# Tuning a nanobody against a PadR family transcriptional regulator

The target was a PadR family transcriptional regulator from Actinoplanes, or possibly one domain of it: MLCVDTTQLLKGVLDLAVLAALRDEDGYGYDILRRLRAAGLQDVGDASVYGTLRRLFTGGFLNTYVVPSDEGPHRKYYALNAAGRAELDRNGKTWREFASTMNDLLGDRGIV

The starting binder was a 115-residue nanobody: EVQLVESGGGLVQAGESLRLSCAASGSISGADSVGWYRQPPGKQREGVAAIFGDDDAWYAESVKGRFAISKANAKNTVYLQMNSLRPEDTAVYYCKVDYRGISYWGQGTQVTVSS

Predicted starting complex, target first:
Amino acid sequence: MLCVDTTQLLKGVLDLAVLAALRDEDGYGYDILRRLRAAGLQDVGDASVYGTLRRLFTGGFLNTYVVPSDEGPHRKYYALNAAGRAELDRNGKTWREFASTMNDLLGDRGIV
Amino acid sequence: EVQLVESGGGLVQAGESLRLSCAASGSISGADSVGWYRQPPGKQREGVAAIFGDDDAWYAESVKGRFAISKANAKNTVYLQMNSLRPEDTAVYYCKVDYRGISYWGQGTQVTVSS
Repeated sequence: MLCVDTTQLLKGVLDLAVLAALRDEDGYGYDILRRLRAAGLQDVGDASVYGTLRRLFTGGFLNTYVVPSDEGPHRKYYALNAAGRAELDRNGKTWREFASTMNDLLGDRGIV
Repeated sequence: EVQLVESGGGLVQAGESLRLSCAASGSISGADSVGWYRQPPGKQREGVAAIFGDDDAWYAESVKGRFAISKANAKNTVYLQMNSLRPEDTAVYYCKVDYRGISYWGQGTQVTVSS
């Protein structure tokens, strides 16, 4: 019996999704969570976003900075660096190729 | 909504230590930040230390090497260990949690350091 662990599927997809969410605008964890949910990834939680940010930062794909505030919270913002932008482009291409393969396997017959 | 209650403040001599605790009424797991702020007499509130996401701590320059922030998610509690206290550390210390764009503040606890 094929048993696909959805947690492991989400790891690969979530890395790409977070890179994509940072493409045009830096963000702190809540910004990224909000962008992902607005795009339709409703099941993503805070812990998953922060785990992904840590992984991408440790991998050398993100820069961080802290925005201090007089009365508001200090927030840690994440930004794609050059390596992160290259990784987004490469993984985006890999995803599109994978998605095309899966669509072919599923028998996309042009029903609209 | 999260309610925060600080404890552990008091009067101490310069060079001594204090540990502040902040008990949260709800989960602090997944918070964007948890931290400590202080308001010295006659001055504006200022940031002291914060944990962003999972264990990535930040410290104000004036307290680096003397203060240590930590959190125990299982106990919904944030701590501030304050070592080598100085008279200029005298302030009301406030706990703050930032969760999904909303800041929750405690009532404050007084720390007084005499020379």

The site on the target combined a helical surface, including Y30, D46, Y50 and R54, with a loop from D70 to H74 and the nearby strand residues V66, R75, K76 and Y78. Numbering is sequential along each chain and follows no antibody scheme. All structures and binding outcomes here were computed rather than measured.

## 1. S33Y

Binder S33, in CDR1, only grazed target H74. With S33Y, predicted binding deteriorated versus the starting design. The mutant could not be placed reliably on the target, so contacts offered no explanation, though the ring may have been too big for the spot.

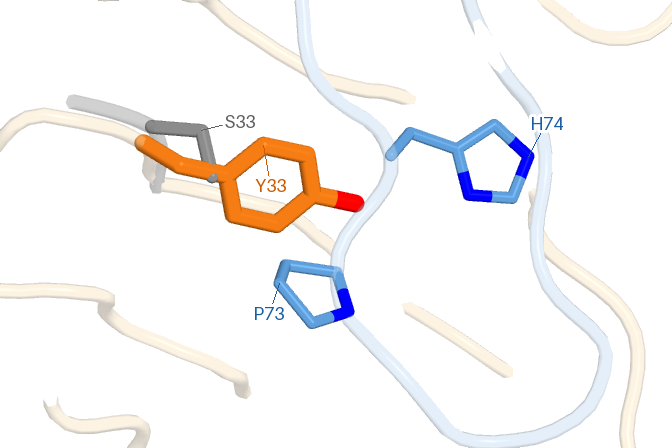
S33Y overlaid on the earlier pose near target P73 and H74, with the old side chain gray, the new one orange and target residues blue. Dashes in these pictures mark polar contacts in a single prediction; the discussion ignores those that don't recur across predictions.

## 2. G101M

Binder G101, in CDR3, sat lightly against target Y28, Y30 and R75. G101M was a predicted loss for binding. No dependable complex emerged. Possibly glycine let the loop approach those large residues more closely than methionine could.

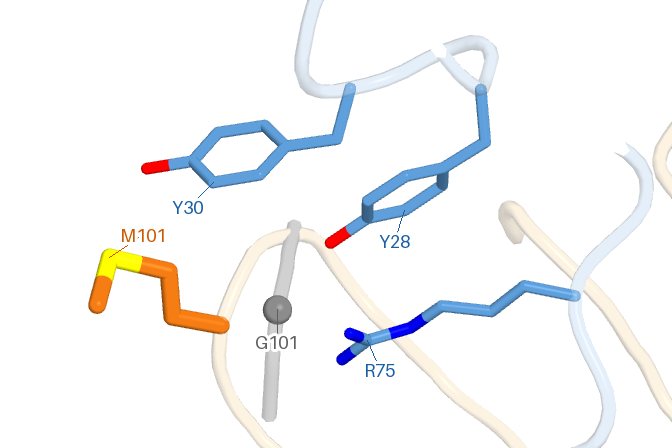
G101M overlaid on the earlier pose, with target Y28, Y30 and R75.

## 3. G101Q

The same glycine, beside target Y28, Y30 and R75, became glutamine. According to the prediction, G101Q made the binder worse at holding the target. Its placement was again uncertain. A polar side chain had fared like a greasy one, hinting at a problem of space or backbone shape.

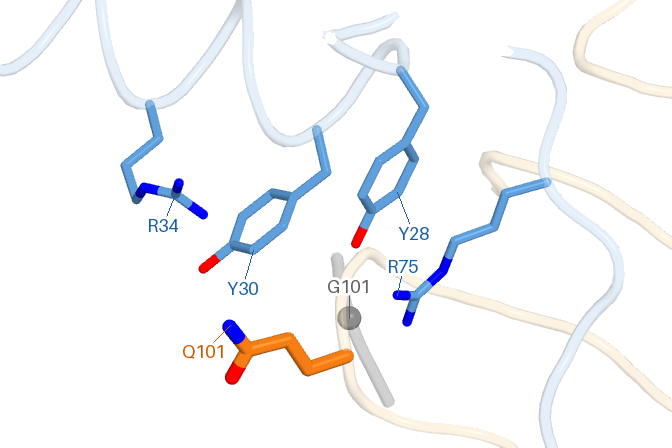
G101Q overlaid on the earlier pose, with target Y28, Y30, R34 and R75.

## 4. S103Q

Binder S103, in CDR3, had no consistent contact with the target. So here was the deal with S103Q: it was predicted to bind far better, and it became the best design so far. The glutamine only brushed target H74 and R75. Its longer reach may have helped, but such faint contacts did not explain so large a gain.

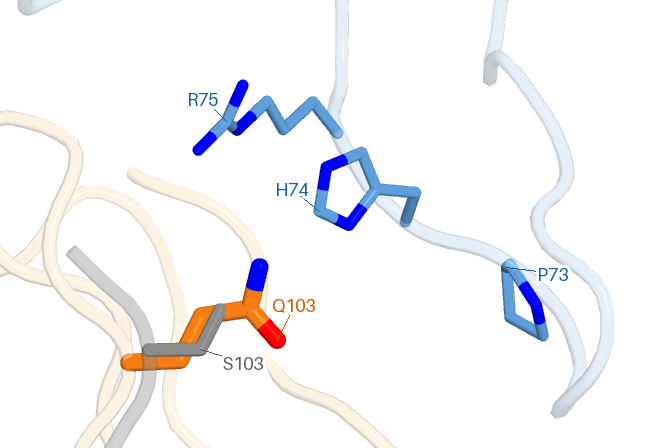
S103Q with target P73, H74 and R75.

## 5. D98Q

Binder D98, in CDR3, formed a salt bridge with target R75. With D98Q added, the binder was expected to hold the target much less strongly than with S103Q alone. There was no trustworthy pose to inspect. Glutamine can hydrogen bond but is neutral, so losing the charge pair was the likely cost.

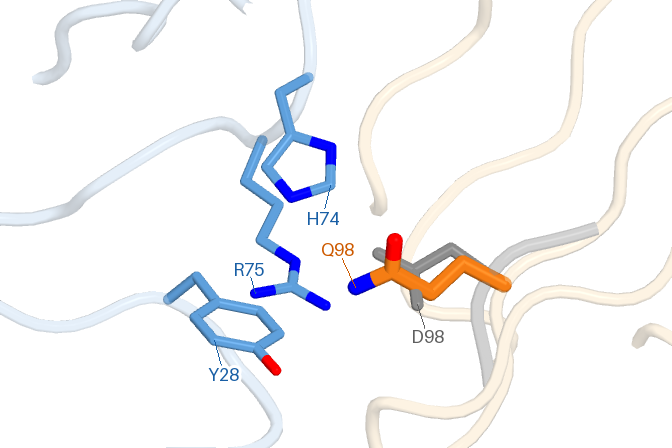
D98Q overlaid on the earlier pose, with target Y28, H74 and R75.

## 6. G30D

Binder G30, in CDR1, made glancing contact with target D46 and Y50. With G30D, computed binding deteriorated sharply versus the best design so far. The binding geometry was unresolved, but repulsion between the new carboxylate and target D46 was a plausible cause.

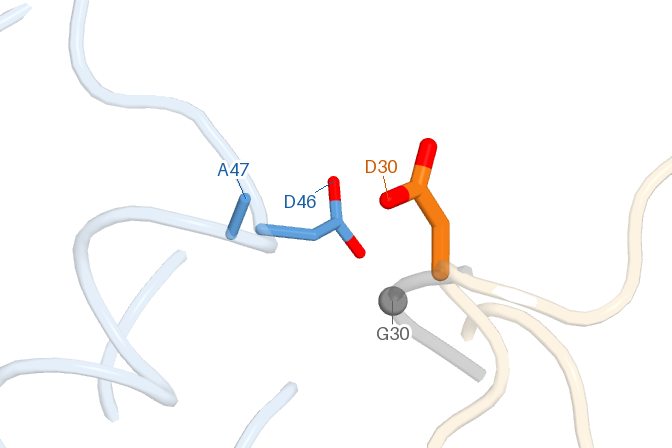
G30D with target D46 and A47.

## 7. D32N

Binder D32, in CDR1, rested against target Y28 and hydrogen bonded to target Y50 and the backbone of target Y30. D32N was a large predicted loss for binding, and no reliable pose was found. Asparagine keeps roughly the same shape but trades a charged oxygen for a hydrogen bond donor, suggesting that the site favored a carboxylate.

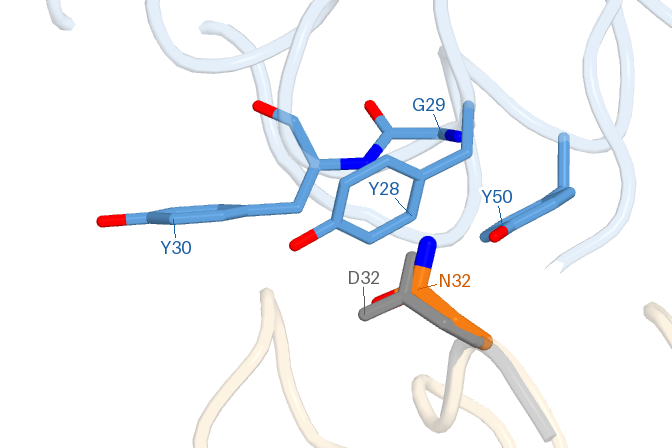
D32N overlaid on the earlier pose, with target Y28, G29, Y30 and Y50.

## 8. D32E

This change lengthened the aspartate that linked target Y50 and the Y30 backbone. According to the prediction, D32E made the binder far worse at holding the target. Its new contacts were uncertain. Charge alone seemed insufficient, perhaps because the extra methylene carried the carboxylate past its partners.

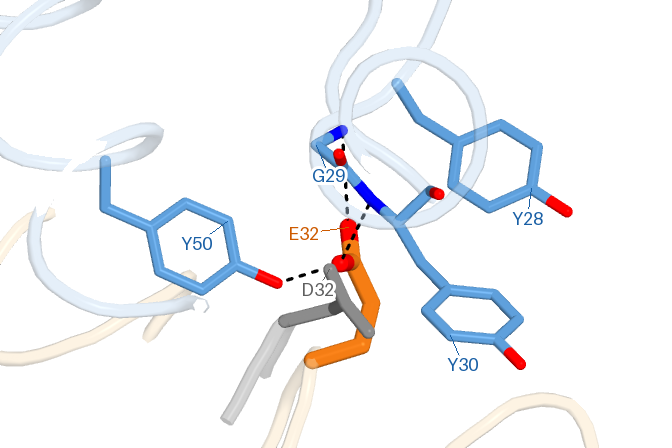
D32E with target Y28, G29, Y30 and Y50.

## 9. R100Y

Binder R100, in CDR3, lay against target Y30 and formed a salt bridge with target D46, although it also sat near the like charge of target R37. The deal with R100Y was that its modelled binding was far worse. No convincing complex came out. The salt bridge was probably worth more than any relief from repulsion.

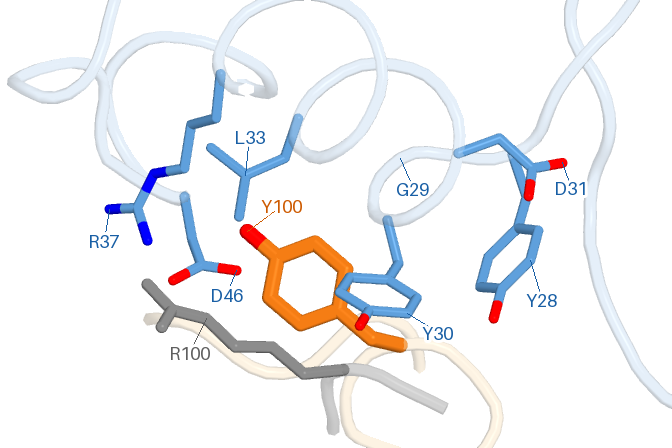
R100Y overlaid on the earlier pose, with target residues including Y30, L33, R37 and D46.

## 10. G101D

Binder G101, which skimmed target Y28, Y30 and R75, became aspartate. With G101D, the binder was expected to bind much less strongly, and its position was ill defined. Even an acid near target R75 had not helped. Alongside methionine and glutamine, this suggested a need for glycine's small size or flexibility.

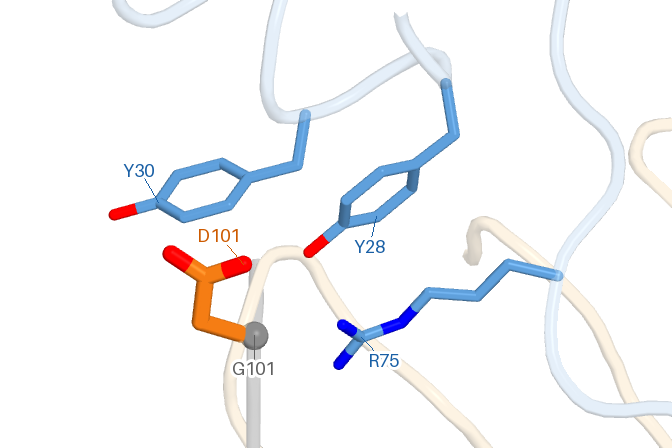
G101D overlaid on the earlier pose, with target Y28, Y30 and R75.

## 11. D32S

Serine replaced binder D32, the hydrogen bond partner of target Y50 and the Y30 backbone. With D32S, predicted binding deteriorated steeply versus the best design so far. The model gave no firm placement. A short, neutral hydroxyl probably could not serve both partners.

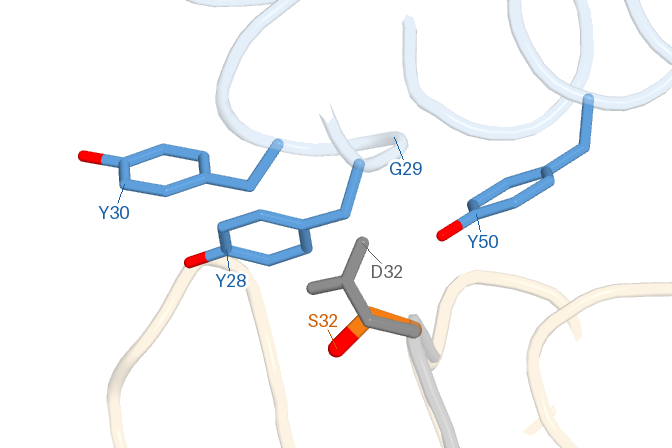
D32S overlaid on the earlier pose, with target Y28, G29, Y30 and Y50.

## 12. D54L

Binder D54, in CDR2, had formed a salt bridge with target R54 in the starting design, but hardly met it once S103Q was present. D54L was a predicted gain for binding, making S103Q+D54L the best design so far.

The leucine nestled among target Y50, L53, R54 and Y78, and its backbone hydrogen bonded to that arginine. Covering this largely nonpolar patch with a hydrophobic side chain likely drove the gain. Elsewhere, binder D56, W58 and K96 picked up contacts with target K76, H74 and P73, respectively. Binder Y37 and R45 stopped packing against target E71, and Y37 lost its hydrogen bond to the target P73 backbone.

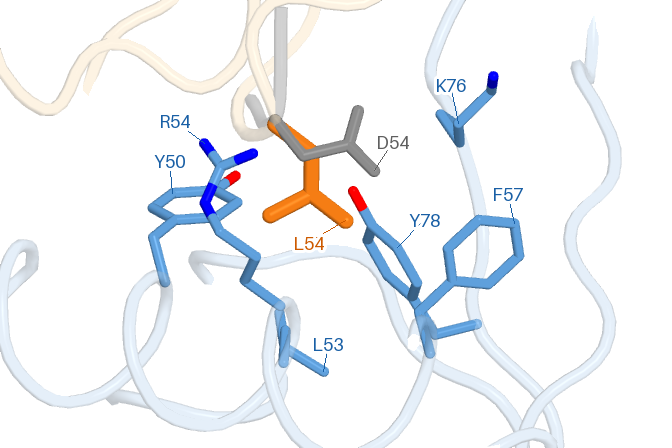
D54L with target Y50, L53, R54, F57, K76 and Y78.

## 13. D98W

Binder D98 now leaned on target P73 while still pairing with target R75. According to the prediction, D98W made the binder far worse at holding the target. No credible pose remained. Tryptophan's bulk may have hurt, but the feature it shared with glutamine was the missing negative charge.

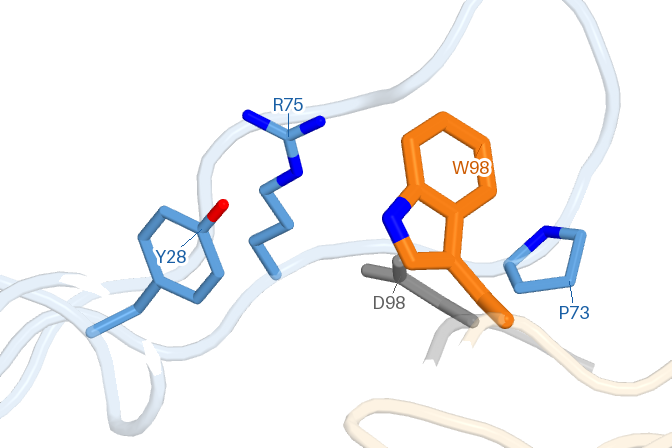
D98W with target Y28, P73 and R75.

## 14. G53I

Binder G53, in CDR2, lay just within reach of target Y50 and R54. Here was the deal with G53I: it was predicted to bind worse.

The isoleucine did pack against target Y50 and Y78, with a backbone hydrogen bond to target R54, and binder G30, D32 and Y37 gained contacts too. However, binder L54 came off target Y50, and binder R100 came off target L33. The new packing may have come at the expense of a better existing fit.

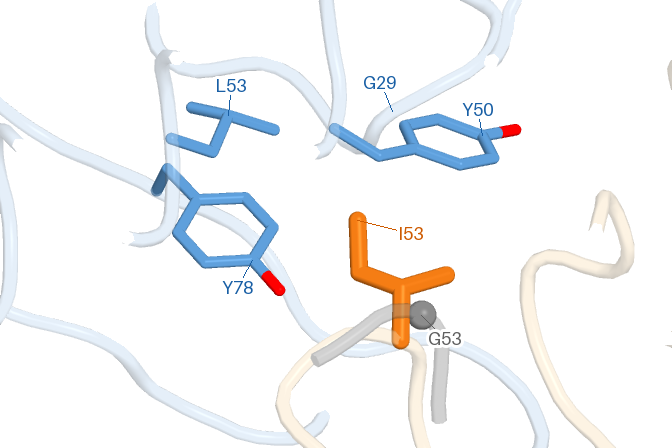
G53I with target G29, Y50, L53 and Y78.

## 15. G53D

The same glycine, on the fringe of target Y50 and R54, became aspartate. With G53D, the binder was expected to hold the target much less strongly.

The aspartate met target Y50 and Y78 and hydrogen bonded to the latter. Meanwhile, binder D55 lost its salt bridge to target R54, binder Y99 its hydrogen bond to target D46, and binder R100 its contact with target L33. Partly burying a charge probably added to the cost of fitting a side chain here.

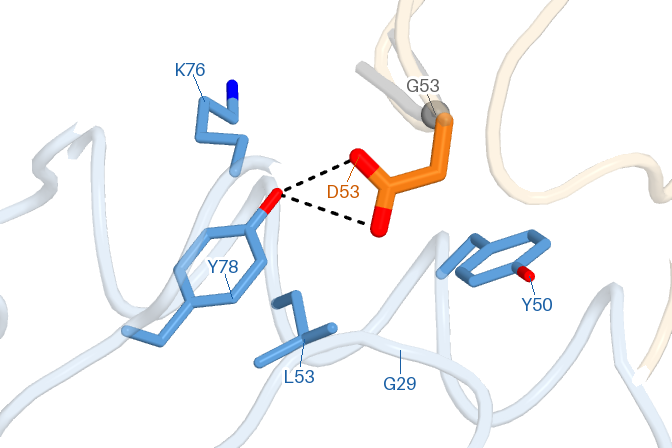
G53D with target G29, Y50, L53, K76 and Y78.

## 16. D32N

This time D32N was made on S103Q+D54L, where binder D32 still touched target Y28 and bonded to target Y50 and the Y30 backbone. Predicted binding deteriorated greatly versus the best design so far.

The asparagine kept the Y28 contact and the Y50 hydrogen bond but lost the backbone one. Binder L54 also left target L53 and Y78, and binder R100 left target L33. A backbone NH needs a well-placed acceptor, which may explain the preference for aspartate.

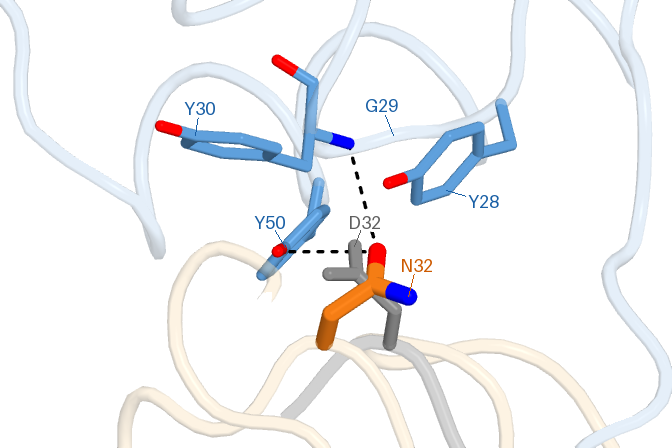
D32N with target Y28, G29, Y30 and Y50.

## 17. G53R

Arginine replaced binder G53, with its faint contacts to target Y50 and R54. G53R was a loss for computed binding.

The arginine formed a salt bridge with target D46 and lay against target Y50. Yet binder D32 lost its bond to the target Y30 backbone, and binder L54 lost target L53 and Y78. Every replacement tried at this glycine added contacts while disturbing others, suggesting there was little room to spare.

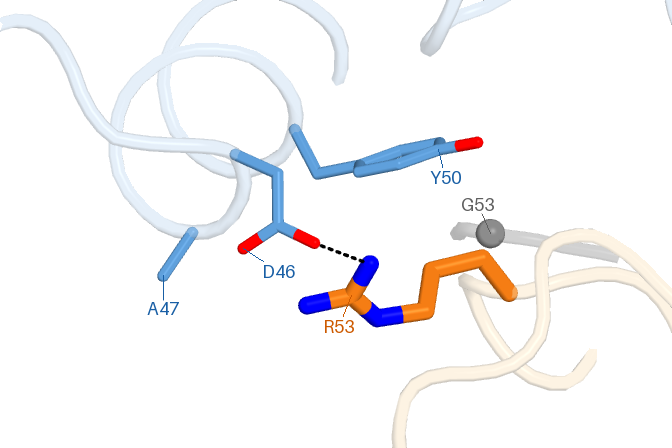
G53R with target D46, A47 and Y50.

## 18. D32L

Leucine took the place of binder D32 among target Y28, Y30 and Y50. According to the prediction, D32L made the binder far worse at holding the target. The complex could not be modelled with confidence. Leucine branches like aspartate, but its side chain cannot hydrogen bond, which was the likely problem.

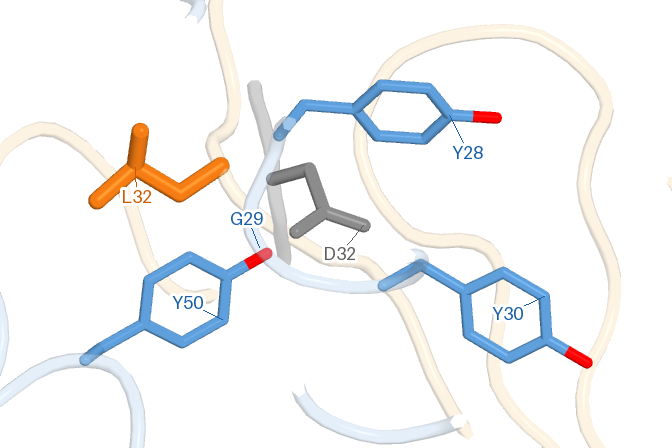
D32L with target Y28, G29, Y30 and Y50.

## 19. F52W

Binder F52, in CDR2, lay across target V66, H74, R75 and K76. The deal with F52W was that it bound better in the model, so it was kept.

Tryptophan retained those contacts and extended to target P73. Binder Y37 regained its hydrogen bond to the P73 backbone, and binder R45 formed a salt bridge with target E71, while the packing that binder D56, W58 and K96 had gained with D54L was lost. The larger ring probably covered the target's loop and strand surface more fully.

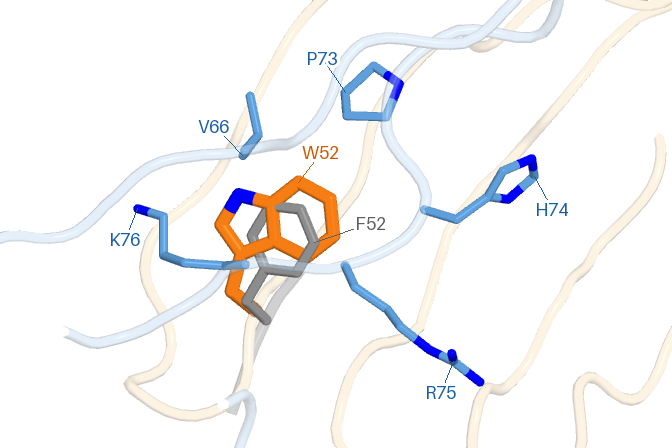
F52W with target V66, P73, H74, R75 and K76.

## The final design and what this target wants

The best design overall was F52W+D54L+S103Q, with a confidently modelled interface and far better predicted binding than the start: EVQLVESGGGLVQAGESLRLSCAASGSISGADSVGWYRQPPGKQREGVAAIWGLDDAWYAESVKGRFAISKANAKNTVYLQMNSLRPEDTAVYYCKVDYRGIQYWGQGTQVTVSS

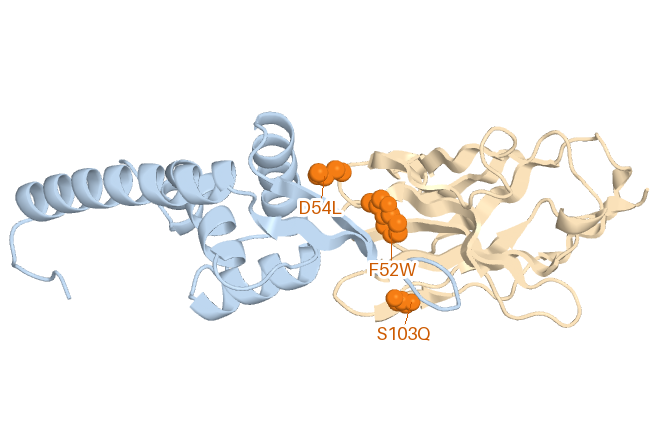
The final complex, with the target pale blue, the binder pale orange and the side chains that differ from the start as orange spheres.

The predictions favored hydrophobic coverage from CDR2: a broad aromatic at binder position 52 against target V66 and P73 through K76, and leucine at 54 against target Y50, L53, R54, F57 and Y78. They also strongly favored glutamine over serine at binder position 103, for reasons the contacts left unclear.

Around that packing, they favored precisely placed charges. Binder D32 bonded to target Y50 and the Y30 backbone, binder D98 paired with target R75, and binder R100 paired with target D46. Salt bridges from binder R45, D55 and D56 to target E71, R54 and K76, respectively, also appeared in the final model, though no mutant tested them.

By these predictions, the things to avoid in the binder were replacing D32 even with a close relative, removing the charge at 98 or 100, and putting tyrosine at 33 or aspartate at 30. Positions 53 and 101 were best left as glycine, and at 53 even a new salt bridge or extra packing came with weaker predicted binding.